# Side-chain changes in a minibinder designed against HPr

The target was HPr, a small phosphocarrier protein of the bacterial sugar phosphotransferase system.

Target sequence: MGYEPGMKFGEKRAPVSAQREVRITNKLGLHARPAAQFVKRANSFRSEIWIVKEGKRYSVASLIDVLRANLDCGATATLEAHGVDAEEALEQLEKLLAEFHEEDDV

The starting binder, 82 residues long: PGPMTPAEERAATGLLRVAAGRLKENDNAYQRRIAALAIDFLVRNFDRRFFRRELRRMLREASGGERPYVQILLDLFRARVQ

This is the structural model for those sequences.
């Protein structure tokens, strides 16, 4: 019947596109320290990931681009991803952003 | 922290430029705190001798409109590494 085991094992995952709206809630925003942590986590995924804010796109592979996005407390932006792990990446990055409010306060 | 790679130097200089630019756009207590945190991050993670040299270079090259904000960064750096 219709199962093809060889096709399923070792098969590559097809790239997908995903997006997720995020809001920055930590009081000092995505400043240098949490921005570096965000970039490091983002680079652990295979997908290309971007921050989109006010019509501009910033690469999450670049600490400088992330800082240029100026994600202060209360800022909103869209994370866009394309790749085999796009949805997983956005979920993990959204979770990381939410966790900063405890580590990021003075 | 150890010696910096060229990529790290470019990133660090970029961070300093972003910080100075934010201060130029809106110099207030919040933005000065963000700048201080940027300096703290750099001093904790990279060779501080690079930043002393780089901030002095940036100050020499700054336009008149940019110079006060680069000076703020240099002052923050000096205070941090005392």
């Amino acid at each position: 019947m219709g199962y093809e085991p060889g096709m399923k094992f070792g098969e590559k995952r097809a790239p997908v596109s995903a997006q997720r709206e995020v809001r920055i809630t930590n009081k000092l925003g995505l400043h240098a320290r949490p921005a570096a942590q965000f970039v490091k986590r983002a680079n652990s995924f295979r997908s290309e990931i971007w921050i989109v804010k006010e019509g501009k796109r910033y690469s999450v592979a670049s600490l400088i681009d992330v800082l240029r996005a100026n994600l202060d407390c209360g800022a909103t932006a869209t994370l866009e991803a394309h790749g085999v792990d796009a949805e997983e990446a956005l979920e993990q990055l959204e979770k990381l952003l939410a966790e900063f409010h405890e580590e990021d306060d003075v | 922290p150890g010696p910096m790679t060229p990529a790290e130097e470019r990133a660090a200089t970029g961070l300093l430029r972003v910080a100075a630019g934010r201060l130029k756009e809106n110099d207030n207590a919040y933005q000065r705190r963000i700048a201080a945190l940027a300096i703290d991050f750099l001093v904790r993670n990279f060779d501080r001798r690079f930043f002393r040299r780089e901030l002095r270079r940036m100050l020499r090259e700054a336009s008149g409109g940019e110079r006060p904000y680069v000076q703020i960064l240099l002052d923050l750096f000096r205070a941090r590494v005392q």

The site on HPr included two helical stretches, one bearing Ala32, Arg33 and Ala36, the other Leu63, Ile64, Leu67 and Arg68. Loops added Lys27, Leu28, Gly29, His31, Asn70, Asp72 and Cys73, and Asp105 came from near the end of the chain. The binder faced this surface with its first two helices.

All structures here were predicted, and every binding outcome was computed from them rather than measured. Each mutant was made from, and compared with, the best design up to that point, called the reference. Mutations always refer to the binder.

## 1. Arg22Glu

With Arg22Glu, the complex was predicted to form far less readily. Arg22, on helix 1, had only grazed target Leu67, Asn70 and Asp72, and the mutant could not be placed reliably on HPr. Reversing the charge beside Asp72 probably turned attraction into repulsion, since charges act on each other even without close packing.

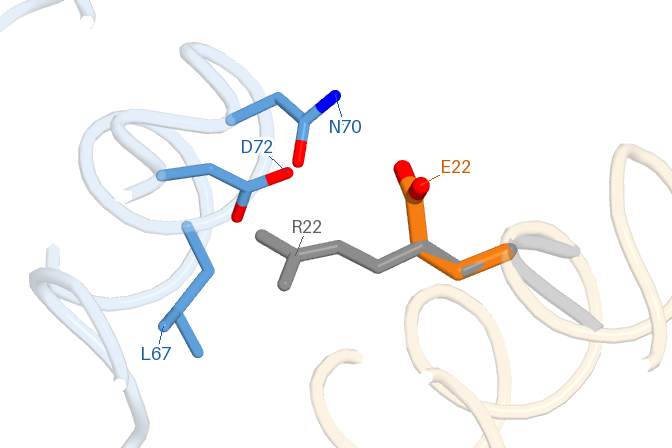
Arg22Glu laid onto the reference pose, with the old side chain gray, the new one orange, and target Leu67, Asn70 and Asp72 blue. These views use one predicted model apiece and draw its polar contacts as dashes; only those that persist from model to model count as bonds in the text.

## 2. Tyr30Glu

Introduced into the reference, Tyr30Glu produced a large loss in predicted binding. Tyr30, on helix 2, had rested against target Asp72, whereas the mutant had no dependable bound arrangement. Glutamate likely did double harm, removing a broad ring and bringing one carboxylate near another.

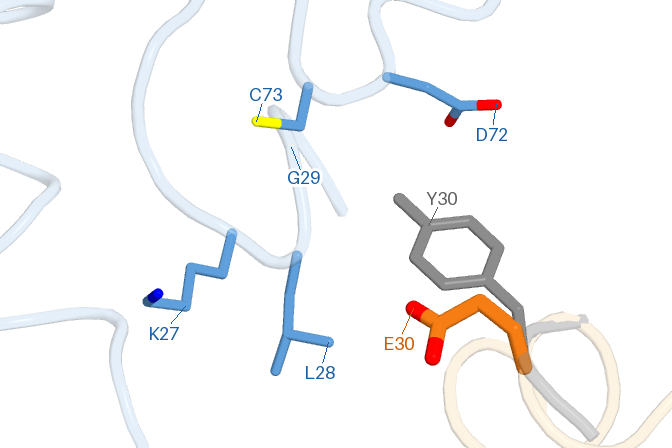
Tyr30Glu superimposed on the reference pose, near target Lys27, Leu28 and Asp72.

## 3. Leu15Ile

For predicted binding, Leu15Ile was strongly beneficial. On helix 1, Leu15 had packed against target Leu67, and isoleucine reached both Leu63 and Leu67. Elsewhere, binder Phe41 gained contact with target Leu63, while binder Leu37 lost target Leu28.

Isoleucine has the same volume as leucine but branches closer to the backbone, so the gain probably came from a better fit to this nonpolar patch. This mutant became the reference.

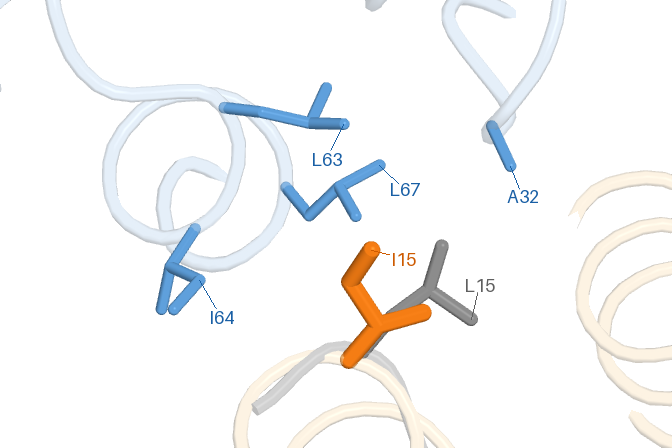
Leu15Ile with target Ala32, Leu63, Ile64 and Leu67.

## 4. Val18Tyr

The sequence containing Val18Tyr was predicted to bind far more loosely. Val18, one turn along helix 1 from Ile15, had sat against target Leu67. With tyrosine, the binder's placement became uncertain. A plausible reading is that the long, rigid ring needed more room than the space between the proteins offered.

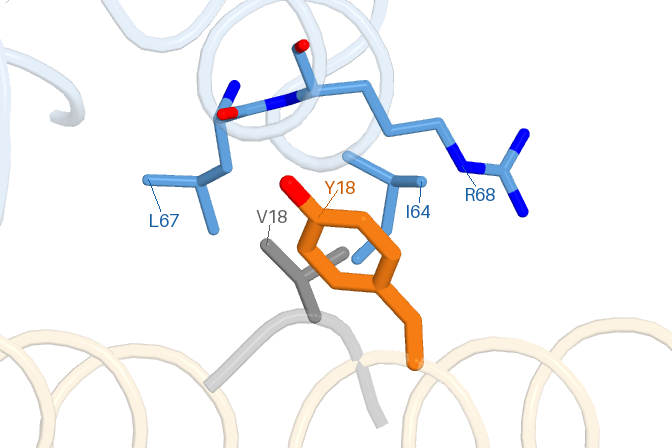
Val18Tyr beside target Ile64, Leu67 and Arg68.

## 5. Ile34Ser

Ile34Ser was worth a look, because it severely impaired predicted binding. From helix 2, Ile34 had covered target Leu28 and His31, and no trustworthy complex emerged with serine. A small polar side chain would bury much less of that loop, the likely source of the loss.

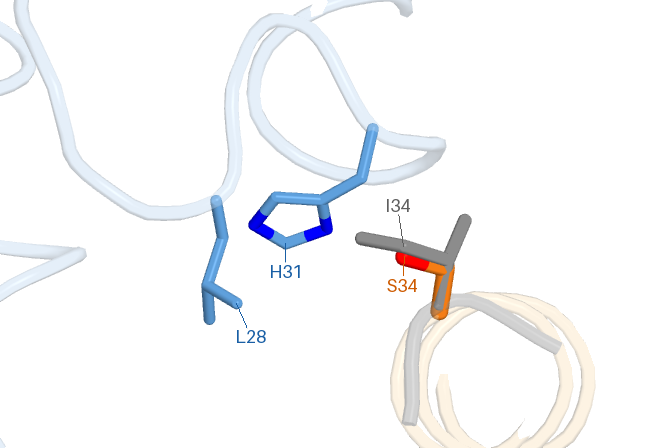
Ile34Ser overlaid on the reference pose, with target Leu28 and His31.

## 6. Val18Glu

Under Val18Glu, computed binding was far worse. Valine had given target Leu67 a nonpolar partner, while the mutant's contacts could not be assigned with confidence. Target Arg68 lay nearby, but any attraction to it was apparently outweighed by the cost of stripping water from a carboxylate next to leucine.

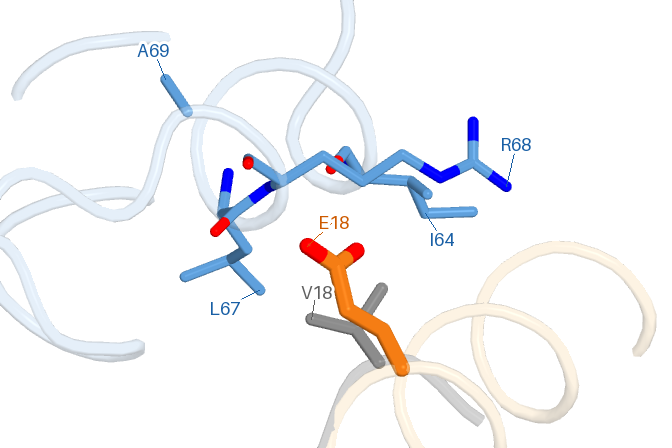
Val18Glu laid onto the reference pose, facing target Ile64, Leu67, Arg68 and Ala69.

## 7. Ile15Thr

When the binder underwent Ile15Thr, its complex was expected to form far less readily. Ile15 had spanned target Leu63 and Leu67, and the mutant found no convincing position on HPr. Threonine keeps the early branch but is shorter and carries a hydroxyl, which suggested that branching helped only with enough hydrocarbon attached.

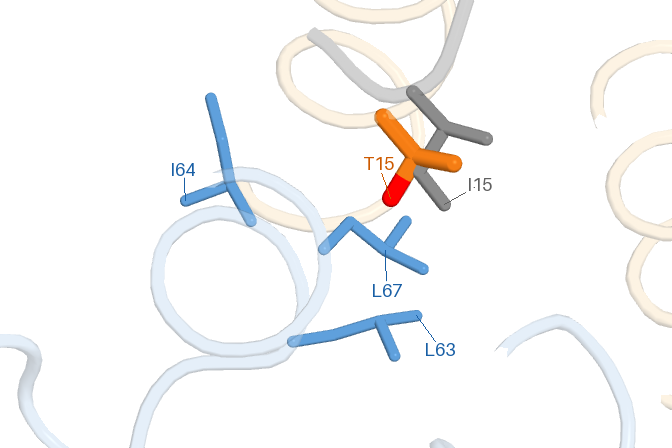
Ile15Thr with target Leu63, Ile64 and Leu67.

## 8. Ile15Glu and Asp40Glu

Introduced together, Ile15Glu and Asp40Glu produced a large loss in modelled binding. In the reference, Ile15 had contacted target Leu63 and Leu67, and Asp40 on helix 2 had formed a salt bridge with target Arg33. The mutant's binding mode was unresolved. A charge among leucines was the likelier culprit, since Asp40Glu merely lengthened an acid, but neither mutation was tested alone.

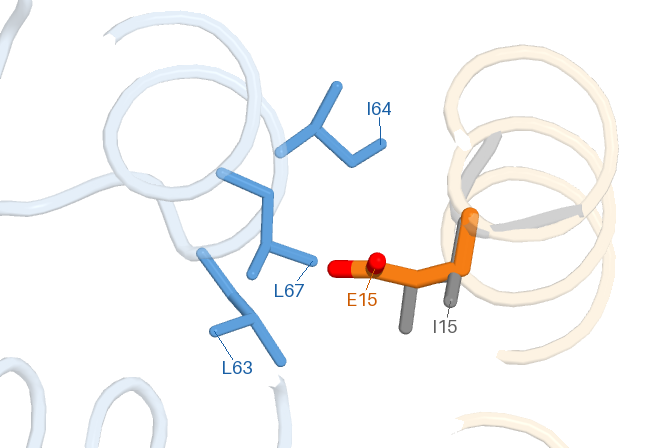
Ile15Glu superimposed on the reference pose, with target Leu63, Ile64 and Leu67.

## 9. Phe41Met

For predicted binding, Phe41Met was highly detrimental. Phe41, on helix 2, had lain across target Ala32, Arg33, Ala36 and Leu63, linking both helical stretches. Methionine gave no reliable docking. It is also hydrophobic, so what went missing was probably the breadth and rigidity of the ring.

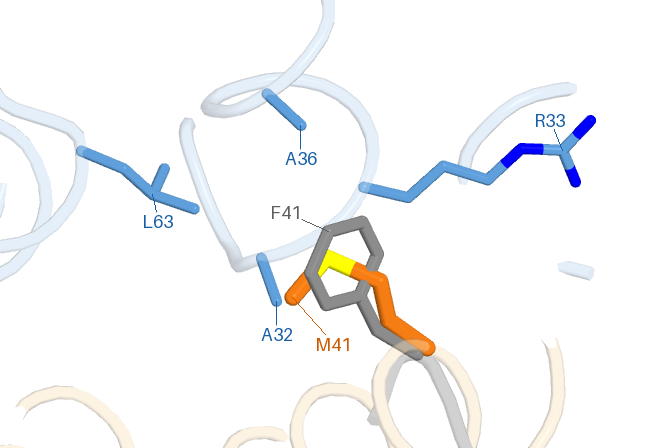
Phe41Met among target Ala32, Arg33, Ala36 and Leu63.

## 10. Leu37Glu

The sequence containing Leu37Glu was computed to bind far more loosely. Leu37, on helix 2, had leaned on target His31. Glutamate touched both His31 and Leu28, but it also brought its charge close to target Asp105. That repulsion, along with partial burial of the acid, presumably cost more than the extra contact returned.

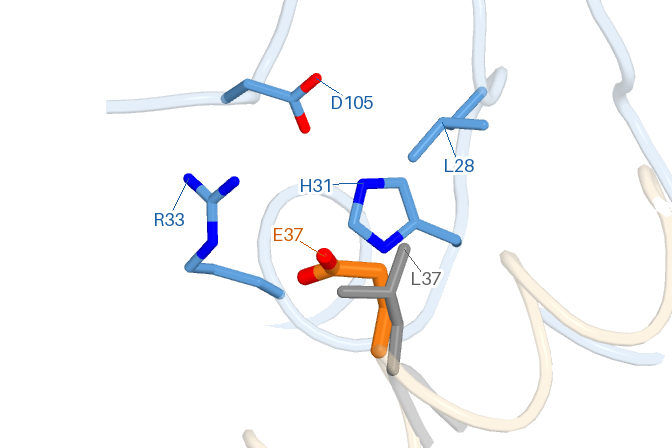
Leu37Glu with target Leu28, His31, Arg33 and Asp105.

## 11. Phe41Tyr and Arg44Glu

The pairing of Phe41Tyr and Arg44Glu deserved a look, because it improved predicted binding. On helix 2, Arg44 had held a positive charge near target Arg33, and Glu44 formed a salt bridge with it instead. Tyr41 kept the ring's contacts with target Ala32, Ala36 and Leu63, though not Arg33 in this model.

Exchanging repulsion for attraction offered a natural explanation, but this mutant could not divide the credit. Both mutations were carried into the new reference.

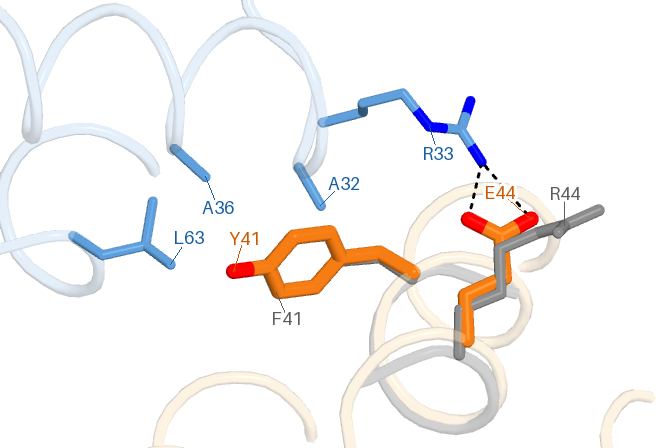
Phe41Tyr and Arg44Glu opposite target Ala32, Arg33, Ala36 and Leu63.

## 12. Glu44Ala

Under Glu44Ala, predicted binding was worse. The salt bridge to target Arg33 disappeared, and alanine made no consistent contact with HPr. Because Tyr41 stayed in place, this comparison suggested that the acid contributed something of its own, beyond the absence of a repelling arginine. Glu44 was retained.

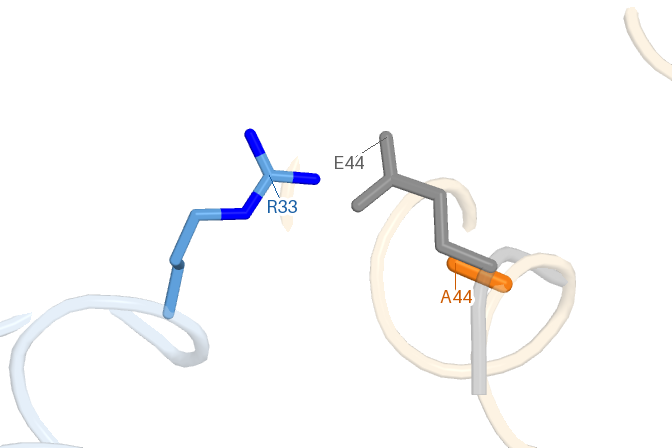
Glu44Ala beside target Arg33.

## 13. Ala11Leu

With Ala11Leu, the complex was predicted to form more readily. Ala11, on helix 1, had scarcely reached target Ile64, whereas leucine settled against both Leu63 and Ile64. Binder Val18 lost a contact with target Arg68, but covering more nonpolar surface seemed to outweigh that. Leu11 joined the reference.

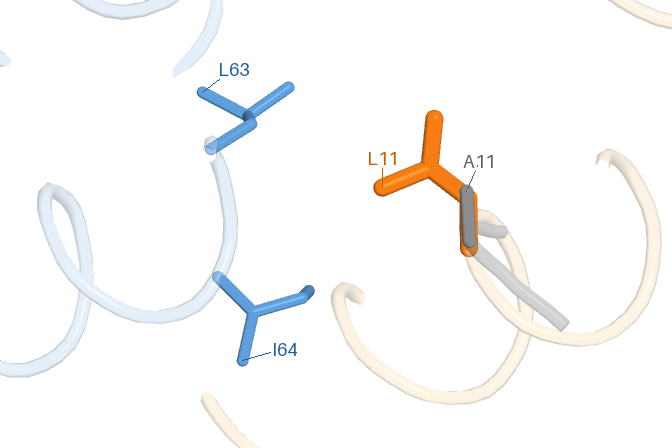
Ala11Leu with target Leu63 and Ile64.

## 14. Val18Leu

Introduced into the reference, Val18Leu produced essentially no net change in predicted binding. Leucine kept valine's contact with target Leu67 and added Arg68. Binder Arg22 gained hydrogen bonds to the backbone of those two residues, and binder Tyr30 gained one to target Asp72.

In exchange, Arg22 lost the salt bridge it made with Asp72 in the reference, and binder Leu37 left target Leu28. The gains and losses apparently cancelled, and Val18 stayed.

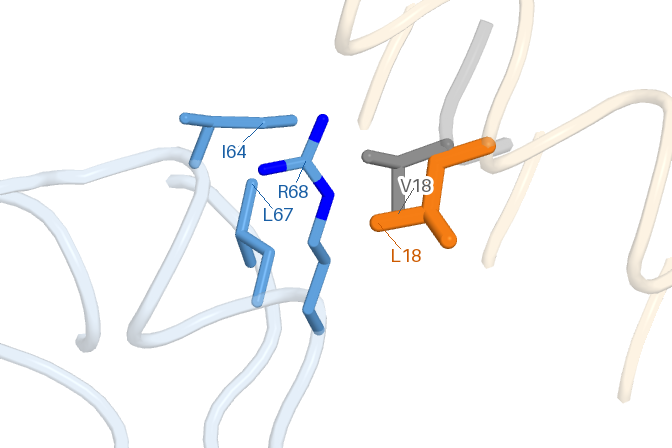
Val18Leu facing target Ile64, Leu67 and Arg68.

## 15. Arg22Tyr and Gln31Leu

For computed binding, Arg22Tyr with Gln31Leu was severely detrimental. Arg22 had packed against and hydrogen-bonded to target Asn70 while pairing with Asp72, which Gln31 on helix 2 only brushed. The mutant yielded no credible bound structure. Losing arginine's polar network seemed the likelier cause, in line with Arg22Glu, although Gln31Leu may have contributed.

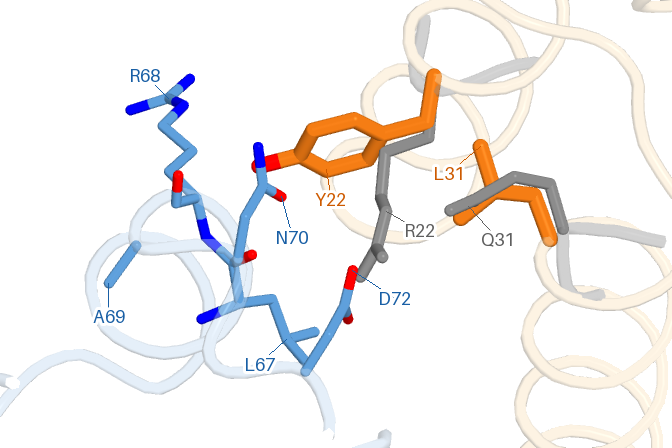
Arg22Tyr and Gln31Leu overlaid on the reference pose, near target Leu67, Arg68, Asn70 and Asp72.

## 16. Tyr41Thr

The sequence containing Tyr41Thr was expected to bind more loosely. In this reference, Tyr41 had touched target Ala32, Arg33, Ala36 and Leu63, and threonine kept only Ala32. It was probably too short to span the patch, and like the earlier methionine it offered no flat face.

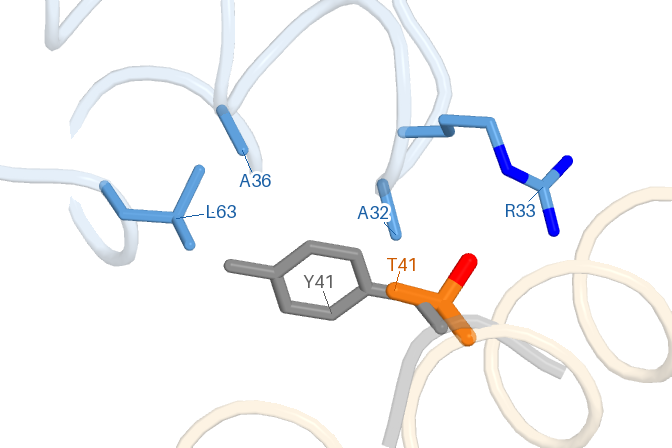
Tyr41Thr with target Ala32, Arg33, Ala36 and Leu63.

## 17. Leu37Ser and Tyr41Ile

Leu37Ser with Tyr41Ile merited a look, because it greatly impaired predicted binding. Leu37 had met target Leu28 and His31, while Tyr41 had covered target Ala32, Arg33, Ala36 and Leu63. The mutant could not be positioned with any certainty. Shrinking side chains on successive turns likely removed much of helix 2's packing surface, though each mutation's share remained unknown.

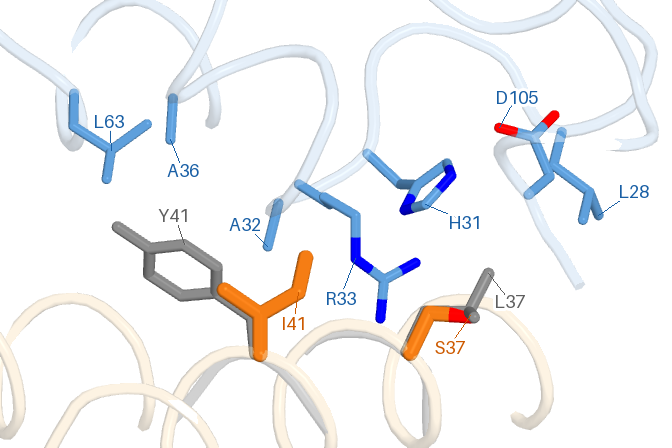
Leu37Ser and Tyr41Ile laid onto the reference pose, with target Leu28, His31, Ala32, Arg33, Ala36 and Leu63.

## 18. Gly14Val

Under Gly14Val, modelled binding was far worse. Gly14, on helix 1, had made only a glancing contact with target Ile64. Valine packed against that residue, and binder Val18 regained target Arg68, so the contacts did not explain the loss. Possibly the absence of a side chain let the helix sit more comfortably against HPr.

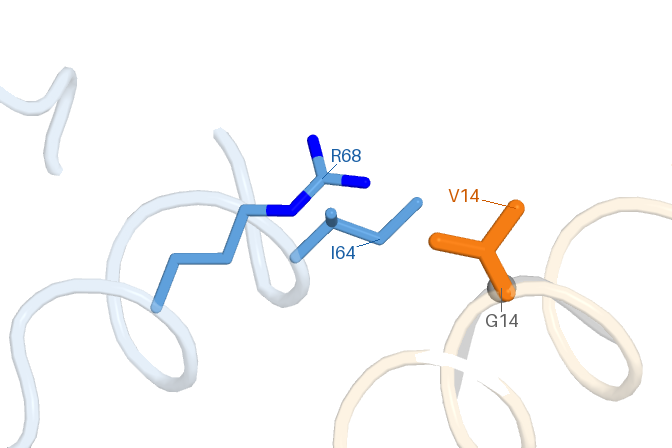
Gly14Val beside target Ile64 and Arg68.

## 19. Ile34Leu and Ala38Met

When the binder underwent Ile34Leu and Ala38Met, its complex was predicted to form less readily. On helix 2, Leu34 kept isoleucine's contact with target Leu28 but lost His31. Ala38 had skimmed target Ala32, and the larger methionine still made only marginal contact with Ala32 and Leu67. The lost packing, the added bulk or both could have been responsible, and neither mutation was kept.

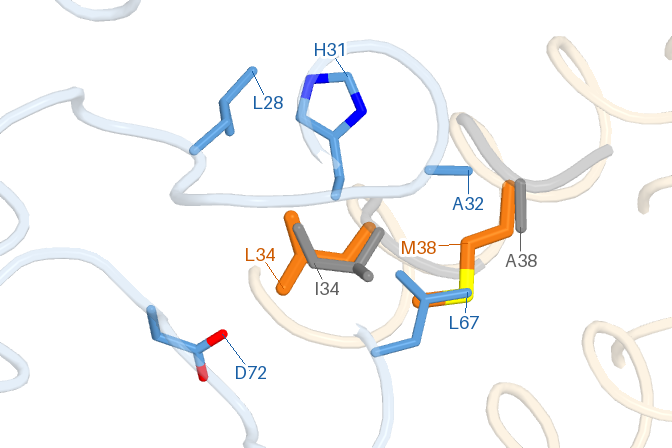
Ile34Leu and Ala38Met with target Leu28, His31, Ala32, Leu67 and Asp72.

## The best design

Mutant 13 ranked highest overall. It carried Ala11Leu, Leu15Ile, Phe41Tyr and Arg44Glu, had a confidently modelled interface, and was predicted to bind far better than the start.

Final sequence: PGPMTPAEERLATGILRVAAGRLKENDNAYQRRIAALAIDYLVENFDRRFFRRELRRMLREASGGERPYVQILLDLFRARVQ

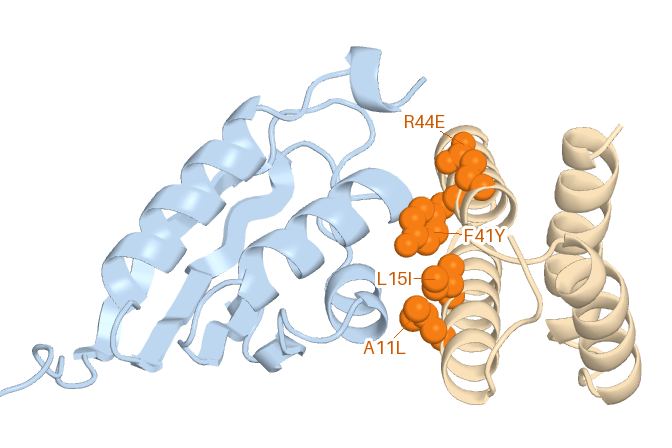
The whole final complex, with HPr pale blue, the binder pale orange, and the side chains that differ from the start as orange spheres.

## What HPr wanted from a binder

The predictions favored a closely fitted nonpolar core. On helix 1, that meant Leu11, Ile15 and a valine or leucine at 18, set against target Leu63, Ile64 and Leu67, with glycine preferred over valine at 14. On helix 2, it meant Ile34 and Leu37 over target Leu28 and His31, and an aromatic ring at 41 across target Ala32, Arg33, Ala36 and Leu63.

Around that core, they favored complementary polar groups: binder Arg22 at target Asn70 and Asp72, and binder Glu44 at target Arg33. Binder Tyr30 served both roles in the final model, resting on target Leu28 and Asp72 while hydrogen-bonding to the backbone of target Lys27.

The predictions argued against acids at binder positions 22, 30 and 37, near the target's aspartates, and against polar or charged replacements at 15, 18 and 34. They also disfavored removing the ring at 41 or adding tyrosine's bulk at 18. Extra contacts alone were a poor guide: the favored side chains matched the opposing surface in both shape and charge.